The site on the tail assembly chaperone E/41/14-like protein from Comamonadaceae posed a problem of mixed chemistry. Its helices presented nonpolar side chains next to charged and hydroxyl-bearing ones, so a binder had to cover the greasy surface without leaving buried polar groups unpaired. The binder here was an antibody Fv. All structures were predicted, and all binding outcomes were computed from them rather than measured.

Target sequence: MSTSTATPSAVPSADVTADSTPAAELHPNTVVLDFPVMRGTETIKSVTLRKPNAGALRGIKLTELLQMDVGSLQLLLPRVTTPTLLRHEVEGLDPADLTALGTELVSFFVRRSIREEFQTT

Starting Fv: VH: QVQLVQSGAEVKKPGASVKVSCKASGYTFTDYFINWMRQAPGQGLEWMGWINFDDGETTYADKFQGRVTFTLDTSISTAYMELSRLRSDDTAVYYCARGLPALIQGLGILIIWGQGTLVTVSS VL: DVVMTQSPLSLPVTLGQPASISCRSSQSREHILGSGTLHWYLQKPGQSPQLLIYLIRYRASGVPDRFSGSGSGTDFTLKISRVEAEDVGVYYCMQAIHGLLTFGQGTKLEIK

Co-folded model of the target and the binder:
Amino acid sequence: MSTSTATPSAVPSADVTADSTPAAELHPNTVVLDFPVMRGTETIKSVTLRKPNAGALRGIKLTELLQMDVGSLQLLLPRVTTPTLLRHEVEGLDPADLTALGTELVSFFVRRSIREEFQTT
Amino acid sequence: QVQLVQSGAEVKKPGASVKVSCKASGYTFTDYFINWMRQAPGQGLEWMGWINFDDGETTYADKFQGRVTFTLDTSISTAYMELSRLRSDDTAVYYCARGLPALIQGLGILIIWGQGTLVTVSS
Amino acid sequence: DVVMTQSPLSLPVTLGQPASISCRSSQSREHILGSGTLHWYLQKPGQSPQLLIYLIRYRASGVPDRFSGSGSGTDFTLKISRVEAEDVGVYYCMQAIHGLLTFGQGTKLEIK
Repeated sequence: MSTSTATPSAVPSADVTADSTPAAELHPNTVVLDFPVMRGTETIKSVTLRKPNAGALRGIKLTELLQMDVGSLQLLLPRVTTPTLLRHEVEGLDPADLTALGTELVSFFVRRSIREEFQTT
Repeated sequence: QVQLVQSGAEVKKPGASVKVSCKASGYTFTDYFINWMRQAPGQGLEWMGWINFDDGETTYADKFQGRVTFTLDTSISTAYMELSRLRSDDTAVYYCARGLPALIQGLGILIIWGQGTLVTVSS
Repeated sequence: DVVMTQSPLSLPVTLGQPASISCRSSQSREHILGSGTLHWYLQKPGQSPQLLIYLIRYRASGVPDRFSGSGSGTDFTLKISRVEAEDVGVYYCMQAIHGLLTFGQGTKLEIK
């Protein structure tokens, strides 16, 4: 059973013929940080997340992660971010940015269930 | 087809109780919670609490603690909400809704809603 | 207790124009990590509420891409890039904190 055609995670620029789309559109599953991470002379302004596999979840209780447990997020984020965030950089994230990243991670675990609820149409 | 079908409209006097049913079909009901909400005429939605369909564990919103009781009849896949000591300001449409499986129920994503049950409390 | 405050409560919009609805949570900073459990529901006239946006920004299946959600911390926004007649109804934000659910007051969107 195929899911309904999902809107791409990327901003839908295919239907926009005028230049109304911001030039800074990001990849799917990307979080723009309110407080960029400084790495020497480089600045990390956004972070793309990938779906965790079983290896990435090692040492993490899924129930705690789904409740956005800070320890669980700090352990998981270095394993699933692009550019890779270092442990101390994750520990230094603003709470709003940590929440945004956690929300994106949780979304990987709920999307299938939500999609399945709408298949019966 | 996944659906929640609620009992019909009720008219009650102050001081009485009302019991609204919510029959689940089309899914494995023990894997999910049922949430209850109400909506007074012209007003917004208000969460009343939830019940775990698997073991009957309940959580009630503070406003309703002591007046509301959620129960189950698992043999007919039906959840019940009973509100006691009714007042005129309990006049509302009452909804049941189901979210995601129990593991992630706490995220509060409510996907399947019943059609609503009007309860009118008048003297 | 968490209070969700929506603005505006009444939103008349010309067909084809954009609309924006804000939602603010009263939660304390000690619970800020739970703020990402913010969802939007639409209740069309005479219908039960339906899920529109979940986890701040993800559209439910079948929701047009003219709907978008954003926000962080305690401030959240639902935007409709071009309002259509089918968008009429009452929009609710809702936040889940430690399994307790709180709805905003609702924003009634009408075509003027």

Binder residues carry HC or LC for the heavy or light chain, and residues without a prefix belong to the target. Numbering is sequential along each chain and follows no antibody scheme.

In the starting model, CDR-H3 laid leucines and isoleucines against L66, V106, V110, I114 and F118, while CDR-L1 lay near T99 and CDR-L2 ran along the helical surface around S107. Salt bridges joined HC R98 to E117 and LC R57 to E104. This design was the first running best, and each mutant was built on the running best of its time.

## Mutant 1: LC L55T + LC R59N

In CDR-L2, LC L55 rested against T103, V106 and S107, while LC R59 had no lasting contact. According to the model, the pair likely diminished binding, and it was dropped. The mutant could not be placed reliably on the target. Trading an interface leucine for a smaller, polar threonine was the plausible cause, although the replacements were not separated.

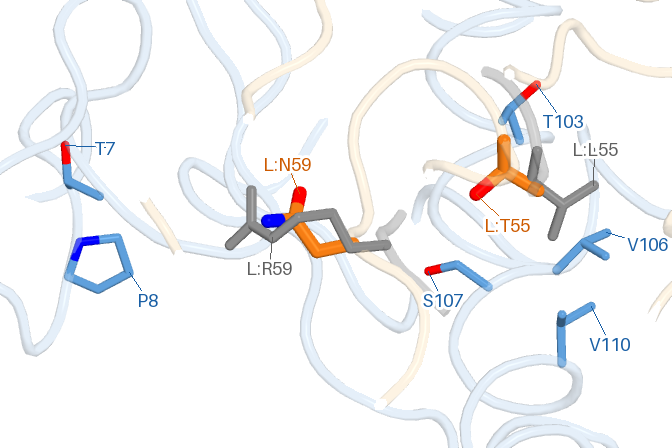
LC L55T + LC R59N near target T103, V106, S107 and V110, with old side chains gray, new ones orange and target residues blue. The close-ups each come from a single predicted structure, whose polar contacts are dashed; some don't hold up in repeat predictions, and the text doesn't count them.

## Mutant 2: LC R59L

LC R59, which had no steady partner on the target, became leucine. The binder was predicted to rank alongside the running best, which stayed in place. Leucine found no partner either, suggesting that the charge here mattered little.

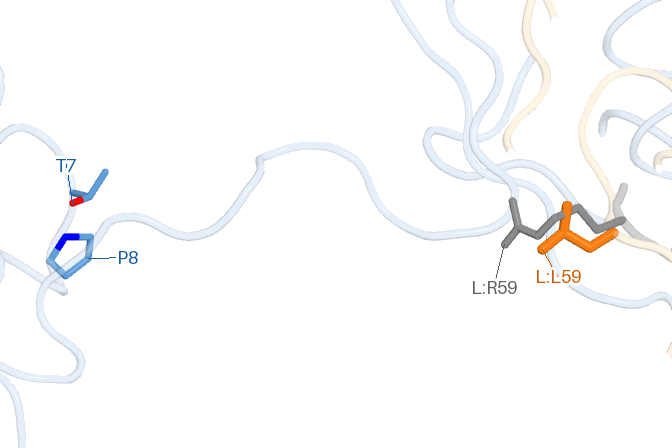
LC R59L, shown with target T7 and P8.

## Mutant 3: HC I111L

HC I111 in CDR-H3 touched I114, E117 and F118. The leucine variant brought no predicted gain or loss and was set aside. Leucine met the same residues, so either branching pattern apparently fitted.

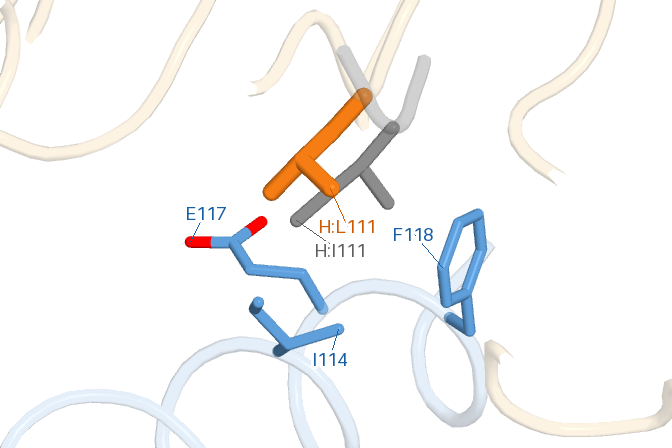
HC I111L beside target I114, E117 and F118.

## Mutant 4: HC I109L + HC I111L

Both CDR-H3 isoleucines leaned on I114, and HC I111 also reached E117 and F118. For this pair, computed binding was steady, and neither replacement was kept. Both leucines held I114, but HC L111 lost F118. Elsewhere, HC L100 left S113 and I114, while LC L33 gained packing with P95 and LC Y58 with E104. These changes may have balanced out.

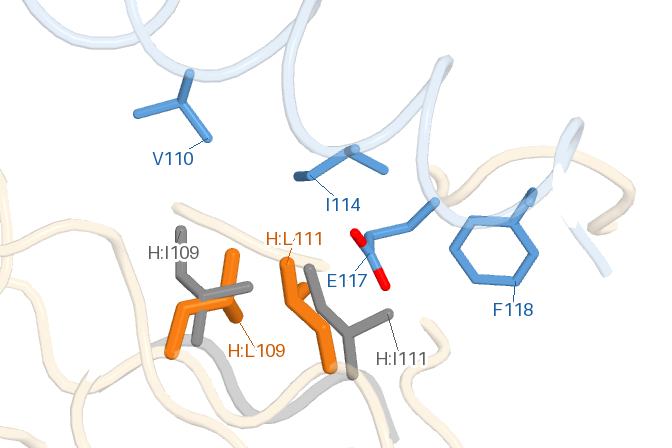
HC I109L + HC I111L with target V110, I114, E117 and F118.

## Mutant 5: LC R59S

Serine replaced LC R59, the CDR-L2 arginine that made no regular contact. From what the model said, this likely had no effect on binding, and arginine was retained. The small polar side chain also stayed clear of the target, which probably explained the tie.

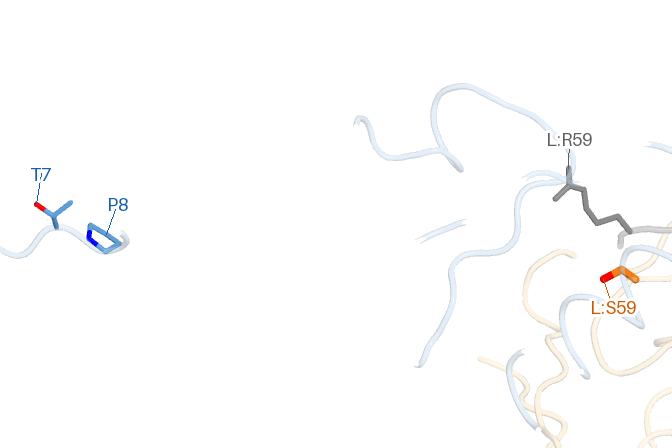
LC R59S, shown with target T7 and P8.

## Mutant 6: HC I109Q + LC Y58V

HC I109 touched I114. LC Y58 in CDR-L2 hydrogen-bonded to E104 and R111 and lay against S107 and R111. With both replaced, the binder was predicted to rank far below the running best, and it was discarded. No dependable binding arrangement emerged. Valine could not supply the tyrosine's hydroxyl or broad ring, and glutamine put an amide at a nonpolar contact, so either or both could have been responsible.

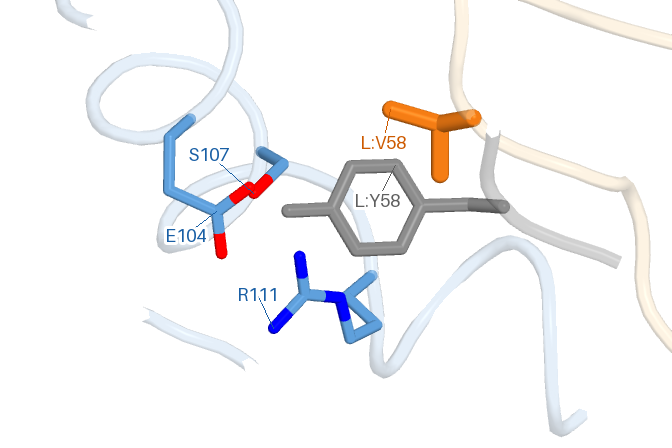
LC Y58V near target E104, S107 and R111.

## Mutant 7: LC R59M

The unengaged LC R59 was changed to methionine, also long and flexible but uncharged. The variant showed neither gain nor loss in modelled binding and was not adopted. Like leucine and serine, methionine formed no stable contact, as expected for a position outside the interface.

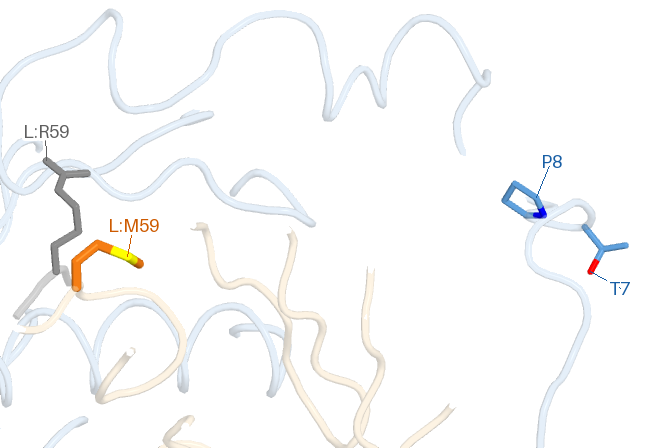
LC R59M, shown with target T7 and P8.

## Mutant 8: LC Y54V + LC R57H

The framework residue LC Y54 covered V110 and I114, and LC R57 in CDR-L2 formed the salt bridge to E104. Predicted binding held steady, leaving the running best unchanged. Valine kept only I114, and histidine merely grazed E104. The Fv shifted, bringing LC L55 onto V110 and moving HC I109 there from I114. This repacking may have offset the losses.

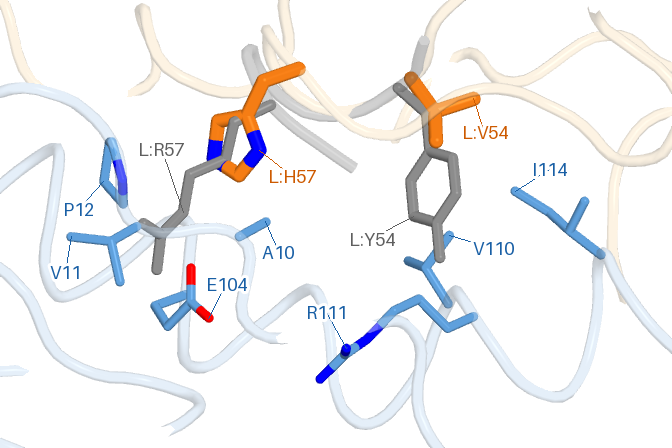
LC Y54V + LC R57H with target E104, V110, R111 and I114.

## Mutant 9: LC G34Q

LC G34 in CDR-L1 had no side chain and no consistent contact. The model indicated that glutamine likely enhanced binding, and this mutant became the running best. LC Q34 hydrogen-bonded to the backbone of Q67. Its length and polar tip probably gave the loop an anchor that had been beyond the reach of glycine.

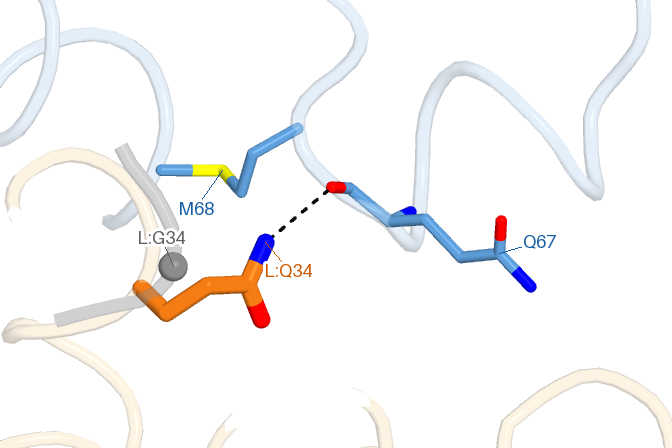
LC G34Q beside target Q67 and M68.

## Mutant 10: HC I104F

In the running best, HC I104 of CDR-H3 touched only L66. With phenylalanine, the binder ranked far higher in the predictions, and the replacement was carried forward. The ring contacted L66, F109, V110 and S113. As the pose shifted, HC Y32 met E117 and LC I32 met A96, while HC I109 and HC I111 left I114 and LC A60 left F118. Carrying nonpolar bulk farther from the backbone probably let this position span the patch between L66 and F109.

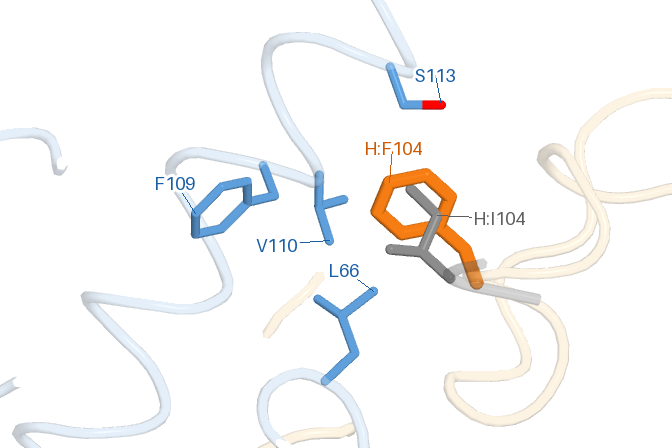
HC I104F among target L66, F109, V110 and S113.

## Mutant 11: HC Y32W + LC S61A

HC Y32 in CDR-H1 lay against E117 and hydrogen-bonded to it, and LC S61 in CDR-L2 touched F118. The variant was a predicted draw and was not kept. Tryptophan stayed against E117 without the hydrogen bond, alanine lost F118, and HC I111 moved from E117 to I114. The lost interactions seemed either minor or readily compensated.

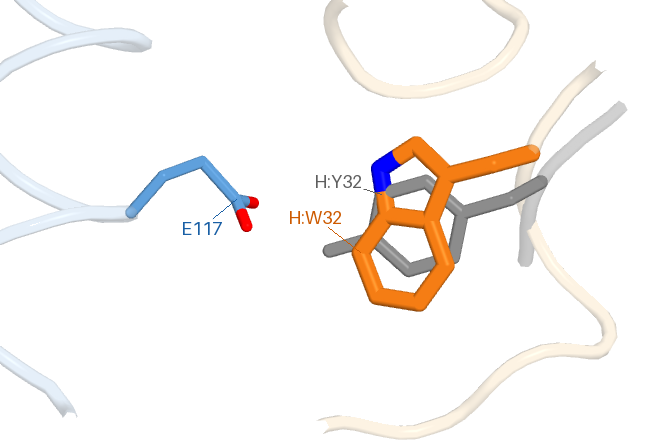
HC Y32W beside target E117.

## Mutant 12: LC R29S

LC R29 in CDR-L1 made no persistent contact with the target. For the serine replacement, computed binding was about level, so the running best stood. Serine made no such contact either, and there was apparently little here to lose.

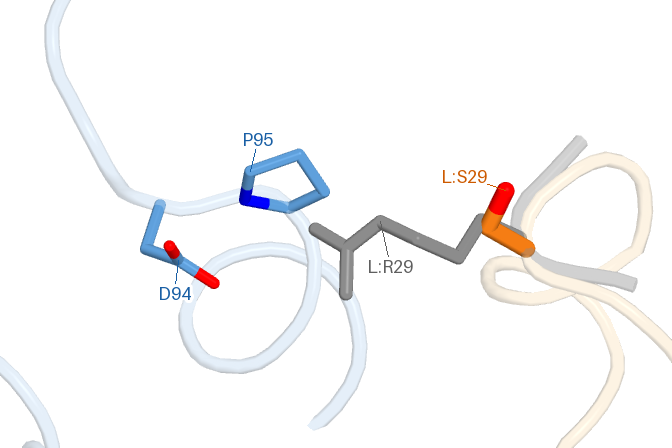
LC R29S, shown with target D94 and P95.

## Mutant 13: LC T37F + LC A60F

At this stage, neither LC T37 in CDR-L1 nor LC A60 in CDR-L2 steadily touched the target. By the model's account, the pair likely enhanced binding, and both replacements entered the running best. LC F37 settled against M68, and LC F60 against I114 and F118. In addition, LC Q34 gained M68 and HC I112 gained F118, while HC Y32 released E117 and HC L100 released S113. The rings probably buried more nonpolar surface at both ends of the site, though neither could be credited alone.

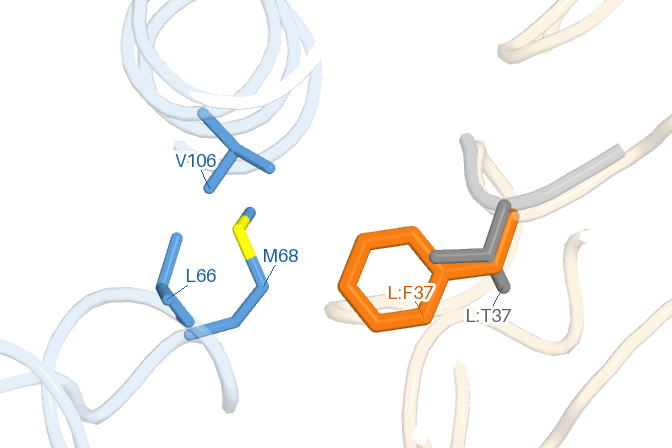
LC T37F near target L66, M68 and V106.

## Mutant 14: HC F104L

HC F104 sat against L66, F109, V110 and S113. With leucine, the binder was expected to rank alongside the running best, and phenylalanine stayed. Leucine kept all but S113, and HC L100 and HC I109 closed onto V110. Aromaticity therefore seemed unnecessary. Leucine matches the original isoleucine in size but branches farther out, so reaching F109 may have been a matter of shape.

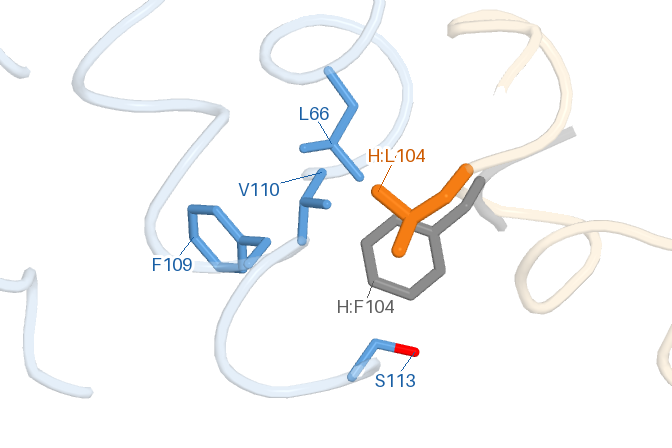
HC F104L among target L66, F109, V110 and S113.

## Mutant 15: LC G36L

LC G36 in CDR-L1 only brushed T99 and T103. The leucine variant was one to drop, with far worse predicted binding. Leucine itself contacted M68 and T99, but LC I32 lost P95 and its backbone hydrogen bond to T99, and LC Q34 lost M68. Glycine's small size or backbone freedom probably allowed the loop to seat closely.

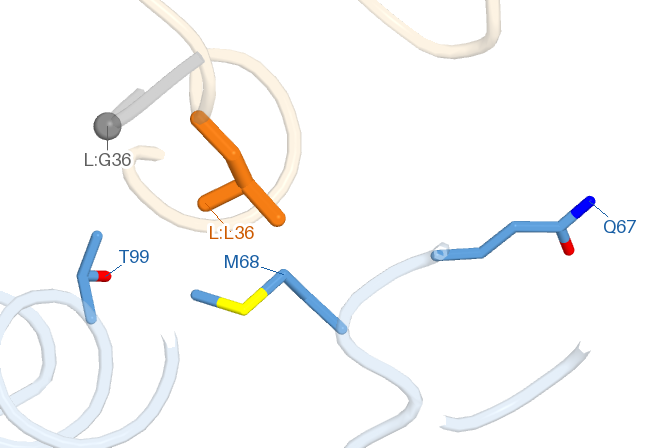
LC G36L near target Q67, M68 and T99, with the old binder laid onto the new pose.

## Mutant 16: HC I112V + LC I32M

HC I112 in CDR-H3 touched F118. LC I32 in CDR-L1 lay against P95 and A96 and made a backbone hydrogen bond to T99. Modelled binding was essentially unchanged, and the pair was not adopted. All those contacts survived, presumably because both side chains stayed nonpolar and the hydrogen bond required no particular one.

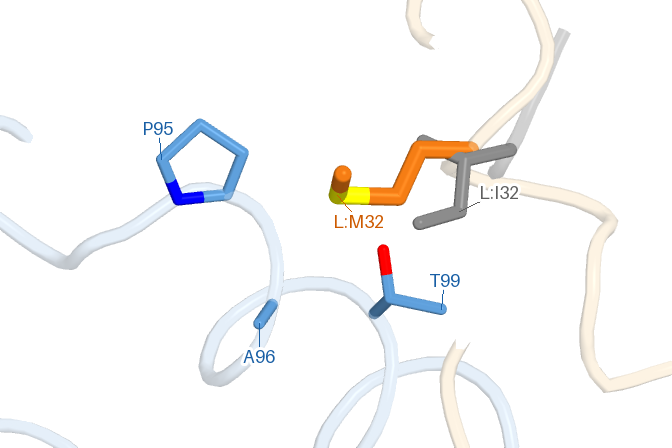
LC I32M beside target P95, A96 and T99.

## The best design and what the target favored

The best design was mutant 13, carrying HC I104F + LC G34Q + LC T37F + LC A60F. It ranked far above the start in predicted binding, and its interface was modelled with confidence.

Final Fv: VH: QVQLVQSGAEVKKPGASVKVSCKASGYTFTDYFINWMRQAPGQGLEWMGWINFDDGETTYADKFQGRVTFTLDTSISTAYMELSRLRSDDTAVYYCARGLPALFQGLGILIIWGQGTLVTVSS VL: DVVMTQSPLSLPVTLGQPASISCRSSQSREHILQSGFLHWYLQKPGQSPQLLIYLIRYRFSGVPDRFSGSGSGTDFTLKISRVEAEDVGVYYCMQAIHGLLTFGQGTKLEIK

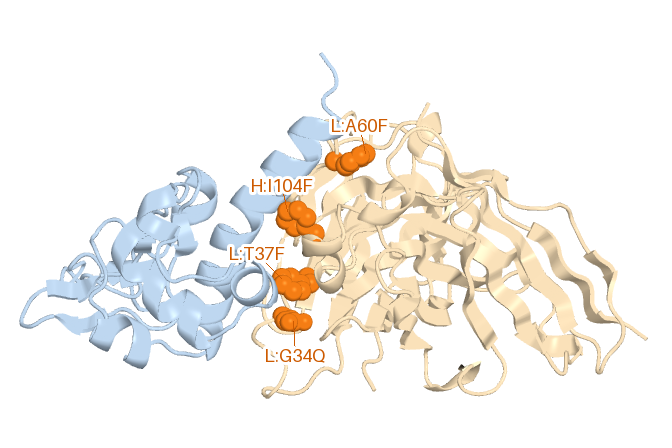
The whole final complex, with the target pale blue, the binder pale orange and side chains that differ from the start as orange spheres.

The predictions favored broad nonpolar coverage of the helices. The clearest preference was at HC position 104, for a side chain such as phenylalanine or leucine that spanned L66, F109 and V110, flanked by HC L103 and HC L107. Phenylalanines at LC positions 37 and 60 were favored as a pair, covering M68 and the I114 and F118 patch. Glutamine at LC position 34 supplied a polar link to the Q67 backbone. The best design also retained the salt bridges from HC R98 and LC R57, although the former was never varied and one mutant lost the latter at no net predicted cost.

The predictions argued against bulk at LC G36, where leucine added contacts of its own while its neighbors lost theirs. They also supported keeping leucine at LC position 55, tyrosine at LC position 58 and a nonpolar residue at HC position 109, though that evidence came from paired replacements. Conservative swaps among contacting nonpolar residues made little predicted difference, as did changes at LC R29 and LC R59, which never steadily engaged the target.